Tuning a minibinder against a PaaI family thioesterase

The target, a PaaI family thioesterase from Chloroflexota: MTRMMDYLTGIVRGDIPPPPIEQTLGFRMVAVERGRAVMELTLDDRHANPFGTGHGGLIADLADAAMGAACHSTLADDQKCSTLELKISFLRPALSGVLRAEGKVLKDGRTVSFLECDVTDAGGDLIARATATLLKSRAR

The starting binder, 67 residues long: SPMADLGYEGYKDEFPPGLTPEEAREVYEKNQEFIRRLAKRFNLSEEKLQELLEEDEEDYQEYLANN

Modelled complex:
Amino acid sequence: MTRMMDYLTGIVRGDIPPPPIEQTLGFRMVAVERGRAVMELTLDDRHANPFGTGHGGLIADLADAAMGAACHSTLADDQKCSTLELKISFLRPALSGVLRAEGKVLKDGRTVSFLECDVTDAGGDLIARATATLLKSRAR
Amino acid sequence: SPMADLGYEGYKDEFPPGLTPEEAREVYEKNQEFIRRLAKRFNLSEEKLQELLEEDEEDYQEYLANN
Repeated sequence: MTRMMDYLTGIVRGDIPPPPIEQTLGFRMVAVERGRAVMELTLDDRHANPFGTGHGGLIADLADAAMGAACHSTLADDQKCSTLELKISFLRPALSGVLRAEGKVLKDGRTVSFLECDVTDAGGDLIARATATLLKSRAR
Repeated sequence: SPMADLGYEGYKDEFPPGLTPEEAREVYEKNQEFIRRLAKRFNLSEEKLQELLEEDEEDYQEYLANN
């Protein structure tokens, strides 16, 4: 078990506080394993656009957090990663309830990893689909 | 796909056990080429490019020493 995987597992169990931005936005990491992480967000009025649906930028951030966690779960102790690009397609409005973002590593490369994330609502409907390219390098 | 856009699809960037010296060199050279394409596409600094190239070479030398 790597130090990063211990950290992520601690967040899921509630033994370690999540990063401040996730606390501020209300993101919860509910599962993590090597190459996969699930983030959840319970929509409330603060998250809505003027038409009462979840804001696209917030949904993109949820997907990015899930993919980032999935990538971090694959890192060796001397590695770090950062997002080079993120693409998201919004397929359905996010109306209410819990959004679930499942981030998965598609290809775990030495220098880059490629990730995907599906964002679904409580009914299992696909809200958004994202992909990302993350740069991996040594932590010095 | 992002992998296709970078020309990543279809080549091996890892050093599995049992490569011949020629195969290991091919993996190293292809990843050096990939790192240069990556740096150009994302406008990485010269410093970052050199760090990545050096990390790749260190991995290759470590593979040779252990195999």

The site is a patch of strands and loops. The target offers hydrophobic side chains (Leu84, Val112, Phe114, Leu135) alongside several basic ones (Lys107, Arg110, Arg138). The binder meets it with three helices and the loop after helix 1. All target residues discussed here are numbered above 67, so lower numbers always belong to the binder. The structures and every effect on binding come from computer prediction, with nothing measured at the bench. Each design is compared with the baseline, the best design up to that point.

1. The mutation is L6T, in helix 1, where Leu6 rests against the target's Phe114. With L6T, the binder is expected to bind about as tightly. Thr6 still reaches Phe114, and the binder's Asn31 picks up contacts with Arg110 and Thr111. This spot seems not to need a full-sized leucine. The baseline keeps Leu6.

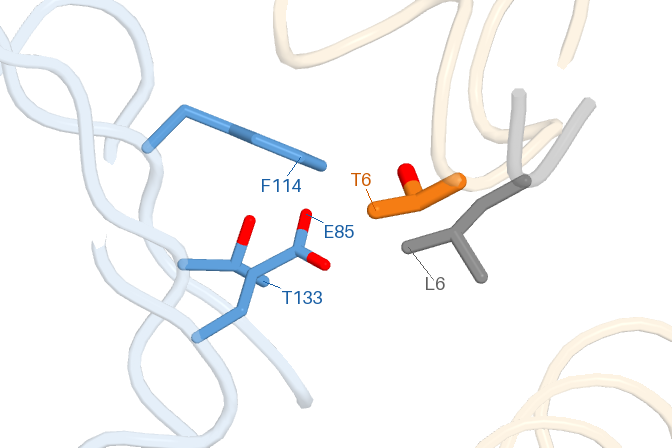
L6T near the target's Glu85, Phe114 and Thr133, with the old side chain in gray, the new one in orange and target residues in blue. Only one of the repeated predictions is pictured each time, with dashes for its possible hydrogen bonds; the discussion ignores those that don't recur across predictions.

2. Next come E14D, K48G and L52V. Glu14 grazes Asp108 and Arg110, Lys48 sits near the similarly charged Lys80, and Leu52 lies against Leu135. Together they render the binder much less potent in the prediction, and no reliable complex emerges. Valine may fall short of Leu135, and glycine may loosen helix 3, but the effects cannot be separated. All three are dropped.

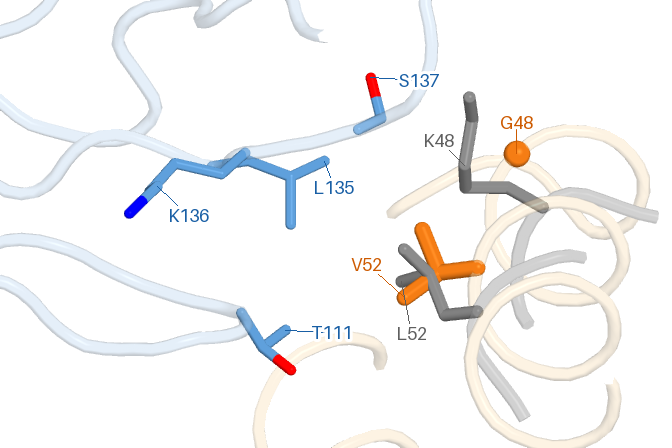
L52V and K48G, with the target's Thr111, Leu135, Lys136 and Ser137.

3. D56L replaces a helix 3 aspartate that forms a salt bridge with the target's Arg110. The prediction for D56L on this target is a probable improvement. Leu56 now lies against Arg110, the Glu55 backbone hydrogen-bonds to that arginine, and Phe42 reaches Thr133, although Leu38 loses Leu84. Arginine has a long hydrocarbon stem, and covering it may be worth more than another salt bridge when Asp59 already pairs with the charge. This becomes the baseline.

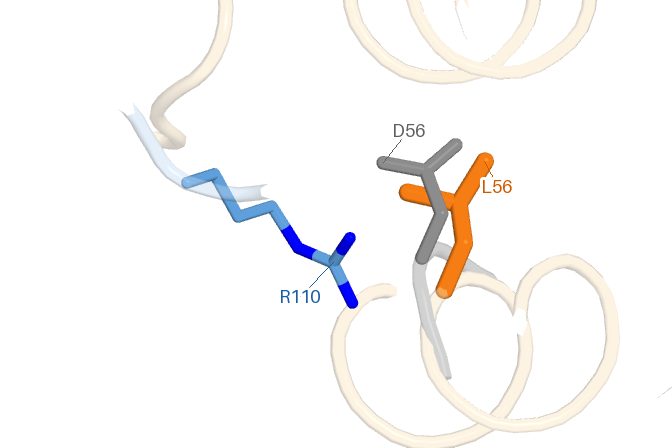
D56L beside the target's Arg110.

4. This design combines P17D, L44F and L56D. Pro17 has no lasting target contact, Leu44 only brushes Leu84, and Leu56 covers Arg110. The combination weakens predicted binding. Phe44 settles against Leu84 and Asp56 recovers its salt bridge, but the Phe42 and Glu55 contacts gained in design 3 disappear. Losing Leu56 is a plausible cause, though the other mutations may contribute. The baseline stands.

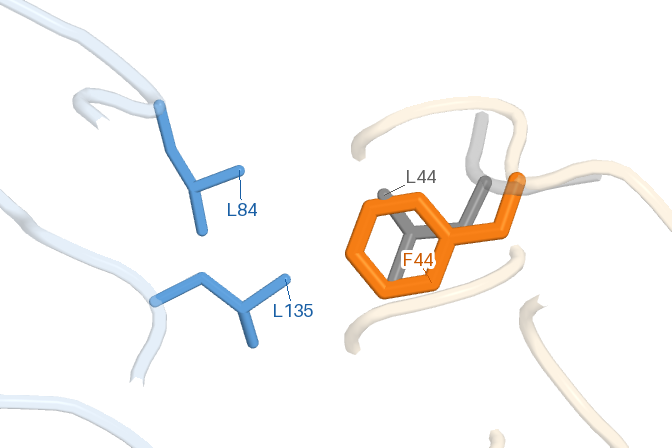
L44F, with the target's Leu84 and Leu135.

5. F15R changes a loop phenylalanine that makes no consistent contact with the target. With F15R, the binder is expected to bind far less tightly. The model finds no convincing placement, and the interface contacts do not explain why. Perhaps Phe15 supports the shape of the loop in this sequence. The mutation is not adopted here.

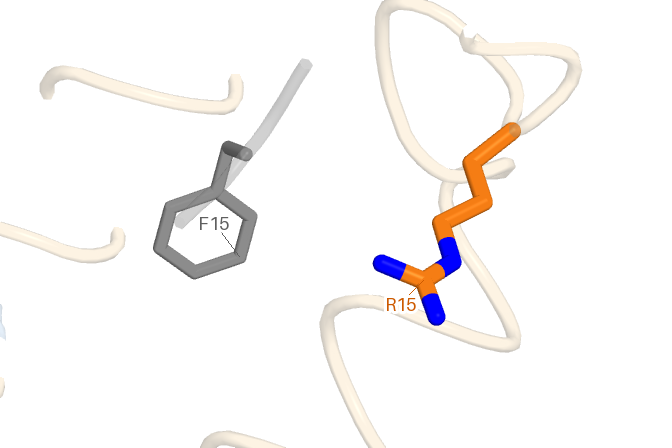
F15R overlaid on the baseline complex, with no target residue near enough to draw.

6. E55M alters a helix 3 glutamate that lies against Ser137 and Arg138 and hydrogen-bonds to the Arg138 backbone and to Arg110. E55M renders the binder neither more nor less potent, as modelled. Methionine keeps the packing, and the binder's Glu51 takes over the bond to the Arg138 backbone, while Asp59 loses its bridge to Arg138. A neighbor's compensation may explain the tolerance. Glu55 stays.

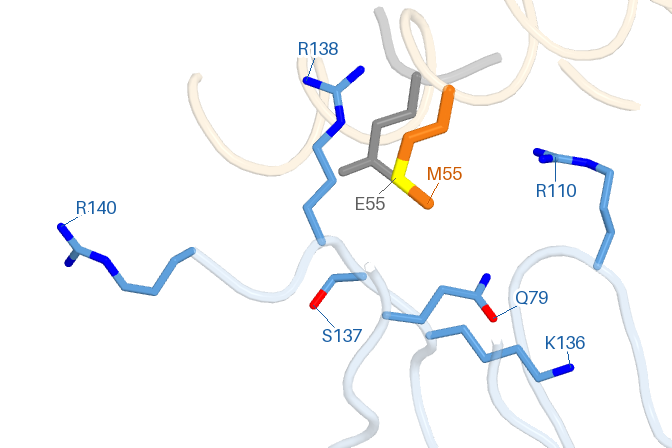
E55M among the target's Arg110, Ser137, Arg138 and Arg140.

7. F42L is in helix 2, where Phe42 spreads over the target's Leu84, Glu85 and Thr133. The forecast for F42L is a probable, and large, impairment. No dependable bound structure is found. Leucine is still hydrophobic, so the loss suggests that this strand surface needs the breadth of a flat ring. Phe42 is retained.

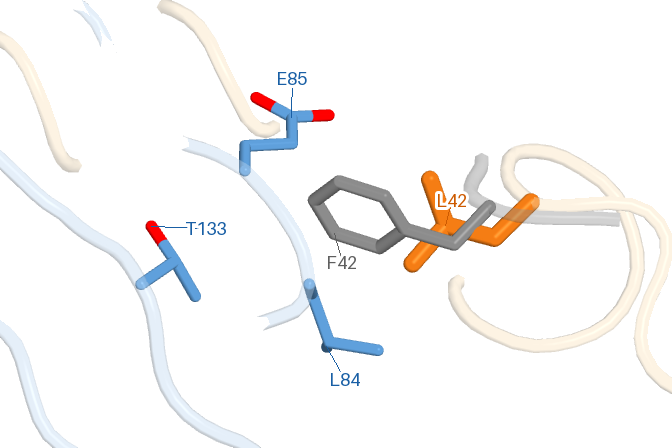
F42L facing the target's Leu84, Glu85 and Thr133.

8. L56D, E58D and D59Y all fall in helix 3. Leu56 touches Arg110, Glu58 forms salt bridges with Arg138 and Arg140, and Asp59 does so with Arg110 and Arg138. The set sharply weakens computed binding and leaves the binder's position uncertain. It gives up the leucine, shortens one acid and removes another, any of which could disturb the hold on the arginines. None is kept.

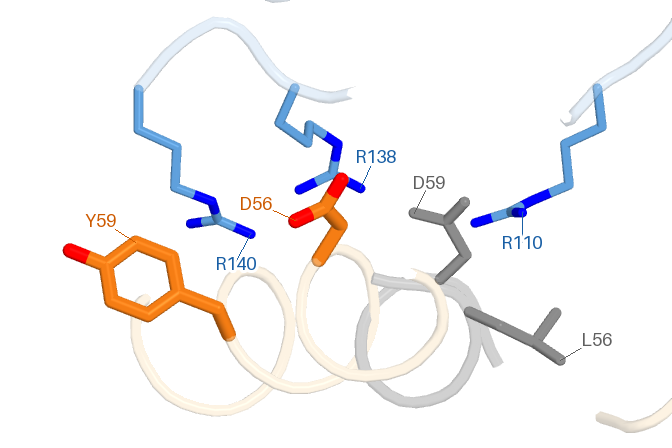
D59Y and L56D overlaid on the baseline complex, near the target's Arg110, Arg138 and Arg140.

9. Here the mutations are P2V, Y8M and N43G. Pro2 touches Phe114; Tyr8 lies against Lys107, Val112 and Phe114 and hydrogen-bonds to the Val112 backbone; Asn43 has no regular partner. With these three, the binder is expected to bind more tightly. Val2 keeps Phe114, while Met8 and Gly43 make no persistent contacts. Leu6 leaves Phe114, Phe42 leaves Thr133, and the Arg41 bridge to Glu85 opens, but the binder's Asp13 gains hydrogen bonds to Arg110 and Thr111. Better seating of that loop may outweigh the losses. All three enter the baseline.

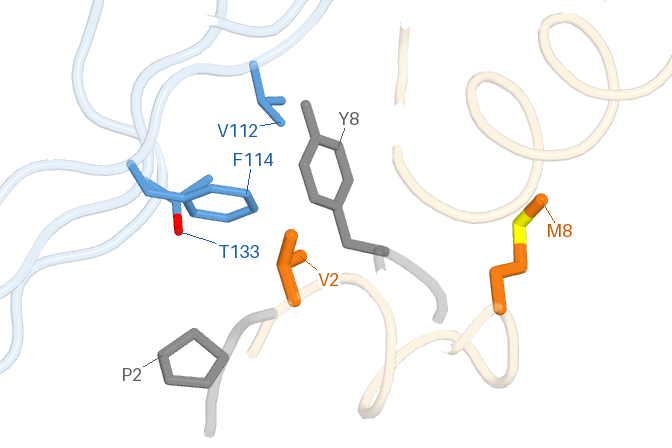
Y8M and P2V near the target's Val112, Phe114 and Thr133, with the earlier binder overlaid on the new complex.

10. F34M, F42L and E51W come next. Phe34 rests on Thr111 and Val112, Phe42 rests on Leu84 and Glu85, and Glu51 has no stable contact. They render the binder far less potent by prediction, without a trustworthy complex. F42L alone did as much in design 7, so this says little about the other two. The baseline is unchanged.

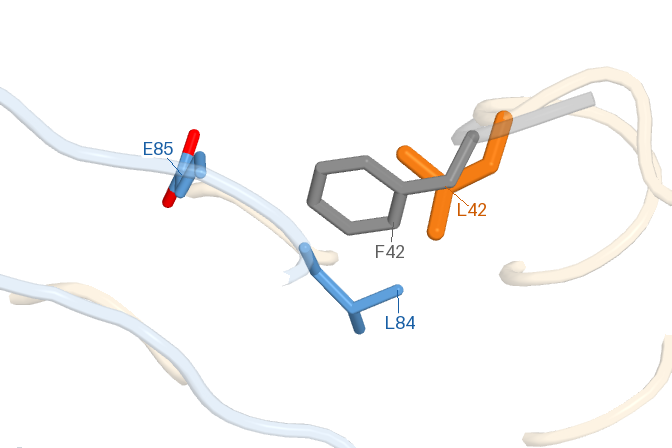
F42L overlaid on the baseline complex, beside the target's Leu84 and Glu85.

11. This design carries D13Q, L38V and D59K. Asp13 hydrogen-bonds along the target backbone from Arg110 to Val112, Leu38 touches Leu84 and Val112, and Asp59 bridges Arg110 and Arg138. The computed verdict is a probable severe impairment, with no clear binding arrangement. Lysine between arginines should be repelled, glutamine may be too long for the Asp13 niche, and valine offers less reach. The set is discarded.

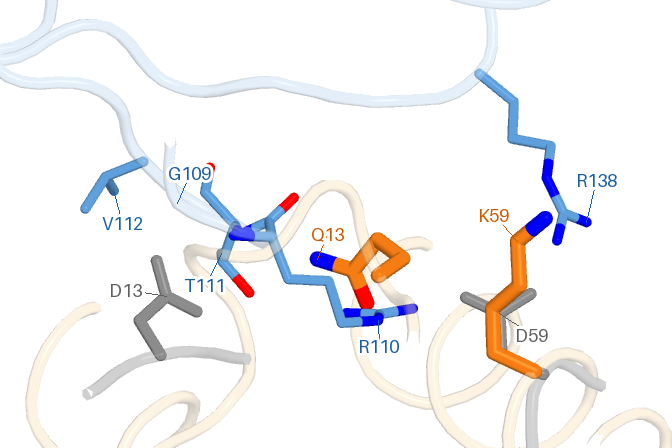
D13Q and D59K overlaid on the baseline complex, with the target's Gly109 to Val112 and Arg138.

12. Now take K12Y, L56I and D59T. The Lys12 backbone hydrogen-bonds to Lys107, Leu56 covers Arg110, and Asp59 pairs with Arg110 and Arg138. These mutations greatly weaken modelled binding, and the binder cannot be placed reliably. Threonine cannot replace the salt bridges, which may matter, but it is not tested alone. Nothing carries forward.

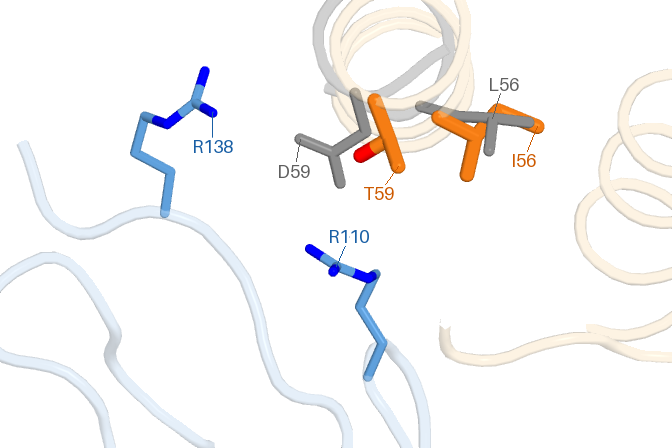
D59T and L56I, with the target's Arg110 and Arg138.

13. D13W, E55R and E58K replace three acids. Asp13 grips the Gly109 to Val112 stretch, Glu55 contacts Arg110, Ser137 and Arg138, and Glu58 pairs with Arg138. With this trio, the binder is expected to bind much less tightly. No credible complex forms in the model. Likely reasons are added positive charge facing a basic surface and a bulky ring in a small polar niche. The acids stay.

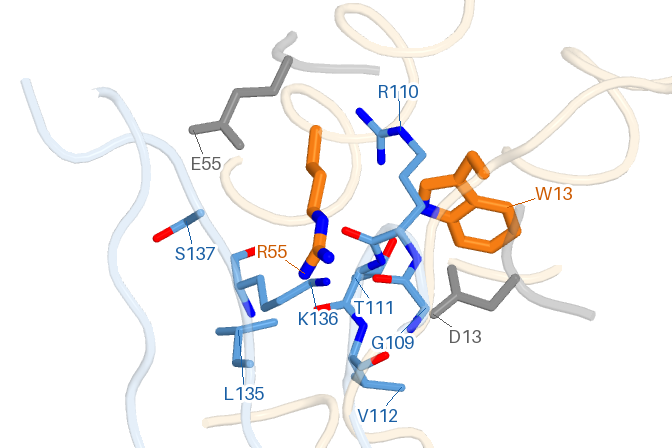
D13W and E55R overlaid on the baseline complex, near the target's Gly109 to Val112 and Leu135 to Ser137.

14. K12H changes the loop residue whose backbone bonds to the target's Lys107. K12H renders the binder less potent in the model. His12 has no lasting contact, and neighboring Asp13 gives up some hydrogen bonds to Arg110 and Thr111 while pairing with Lys107. The Arg41 bridge to Glu85 also returns. The loop appears to shift, and the added salt bridges seem not to repay the lost bonds. Lys12 remains.

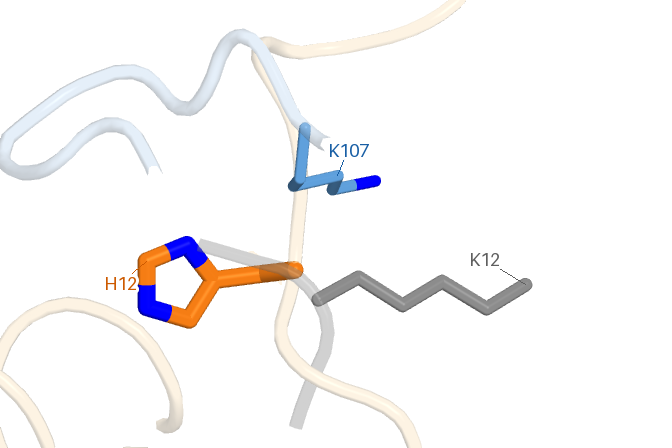
K12H next to the target's Lys107.

15. L38F, L56T and D59F are tried together. Leu38 lies against Leu84 and Val112, Leu56 against Arg110, and Asp59 between Arg110 and Arg138. The prediction is a probable heavy impairment, with no settled placement. Phe38 could crowd its spot, while the helix 3 mutations remove both the leucine and the acid that engage Arg110. The baseline holds.

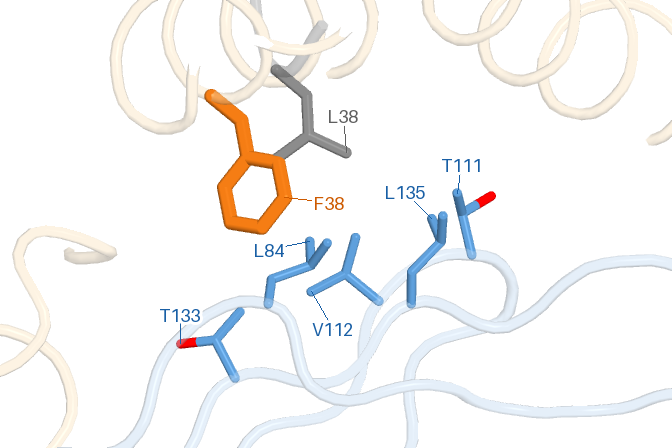
L38F amid the target's Leu84, Thr111, Val112, Thr133 and Leu135.

16. F15R, P16Y and P17E rewrite consecutive loop residues, none of which has a regular target contact. The combination improves predicted binding. Arg15 forms a salt bridge with Asp108, hydrogen-bonds to the Asp108 and Gly109 backbone, and lies against Arg110, despite the positive Lys136 nearby. Lys48 also bonds to Ser137, while Tyr16 and Glu17 stay clear of the target. F15R alone fared badly in design 5, so context evidently matters. Removing the prolines may let the arginine reach, though the mutations from design 9 could also help. All three join the baseline.

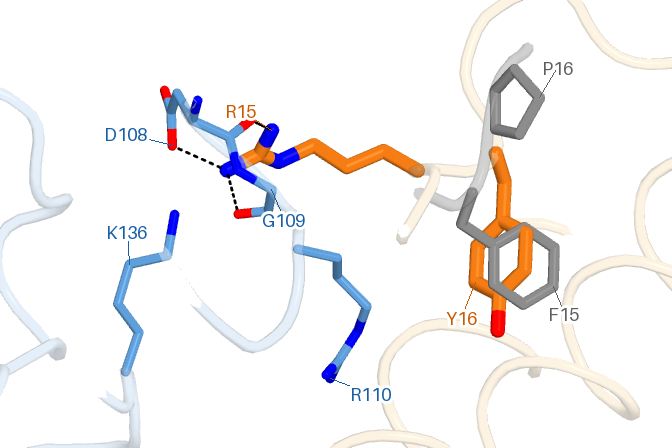
F15R and P16Y, with the target's Asp108, Gly109, Arg110 and Lys136.

17. The mutations are F42Y, L44Y and D59K. Phe42 covers Leu84 and Glu85, Leu44 skims Leu84 and Leu135, and Asp59 bridges Arg110 and Arg138. With these, the binder is expected to bind far less tightly, and its position is unresolved. The charge reversal is a natural suspect, so this does not show whether either tyrosine is tolerated. None is adopted.

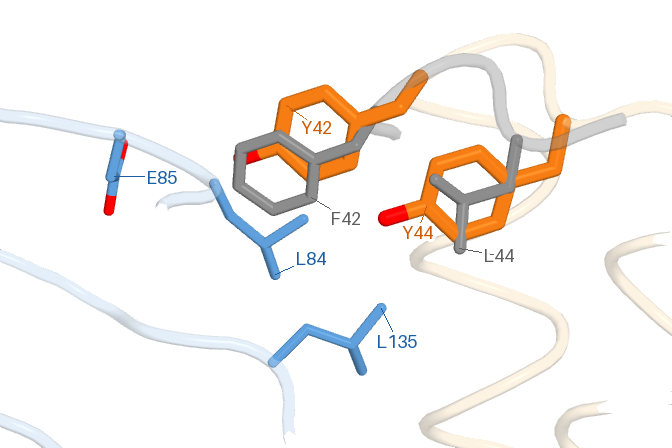
F42Y and L44Y overlaid on the baseline complex, near the target's Leu84, Glu85 and Leu135.

18. M8Y restores the original tyrosine where Met8 has no persistent target contact. M8Y renders the binder less potent, according to the prediction. Tyr8 does not recover its old contacts, and the links from Lys12 to Lys107 and from Phe34 to Thr111 are lost. Position 8 seems to act indirectly, perhaps through how the loop sits. Met8 stays.

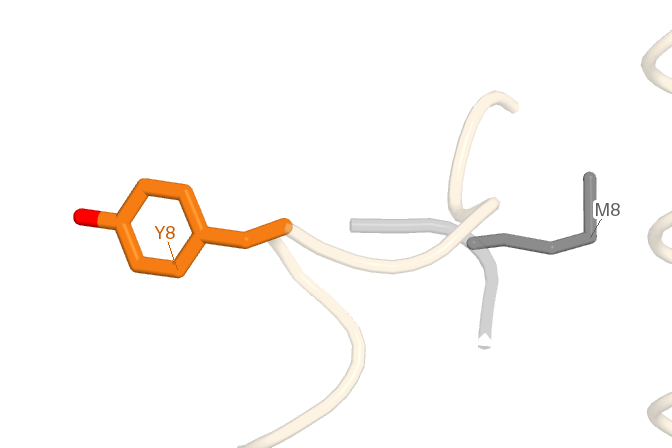
M8Y with the earlier binder overlaid on the new complex and no target residue near enough to draw.

19. L56I swaps the leucine lying against the target's Arg110 for its isomer. The modelled result for L56I is a probable impairment. Ile56 still touches Arg110, so the contacts offer no explanation. Isoleucine branches closer to the backbone and may fit the arginine or the helix less well. Leu56 is kept.

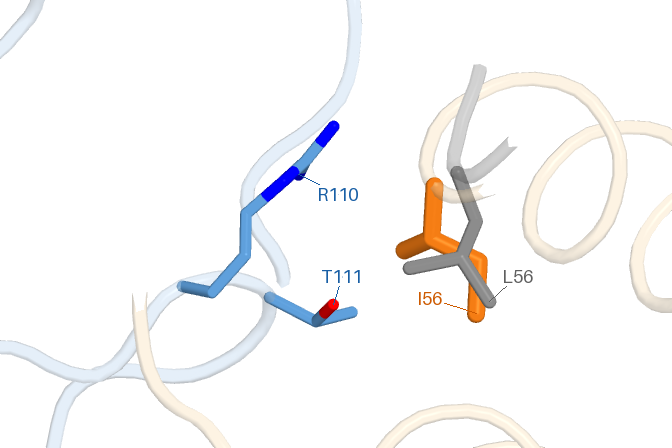
L56I beside the target's Arg110 and Thr111.

The best overall is design 16, which carries P2V, Y8M, F15R, P16Y, P17E, N43G and D56L. It is predicted to bind far better than the starting binder, with a confidently modelled interface.

Its sequence: SVMADLGMEGYKDERYEGLTPEEAREVYEKNQEFIRRLAKRFGLSEEKLQELLEELEEDYQEYLANN

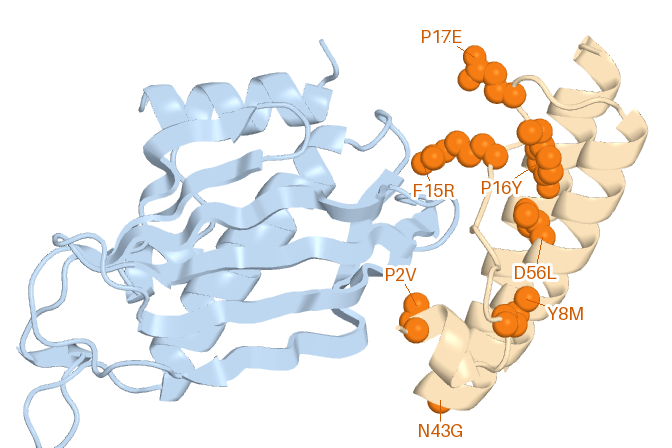
The final complex, with the target in pale blue, the binder in pale orange and side chains that differ from the start as orange spheres.

The predictions favor a binder that holds this target in three places. In the loop, they favor Lys12 and a small, acidic Asp13 bonding along the target's Arg110 to Val112 backbone, supported indirectly by Met8. Arg15 can add a link to Asp108, but does so only in the sequence with the rebuilt loop. On helix 2, they favor hydrophobic Phe34, Leu38 and Phe42 over Val112 and Leu84, with the clearest evidence for the ring at 42. On helix 3, they favor Leu52 against Leu135, leucine specifically at 56 against Arg110, and acids facing Arg110, Arg138 and Arg140. Glu55 tolerates methionine, whereas every design lacking Asp59 fares far worse, though always with other mutations present.

The predictions argue against leucine at 42, aspartate or isoleucine at 56, histidine at 12, a return to tyrosine at 8 and, less directly, positive charge facing the target's arginines.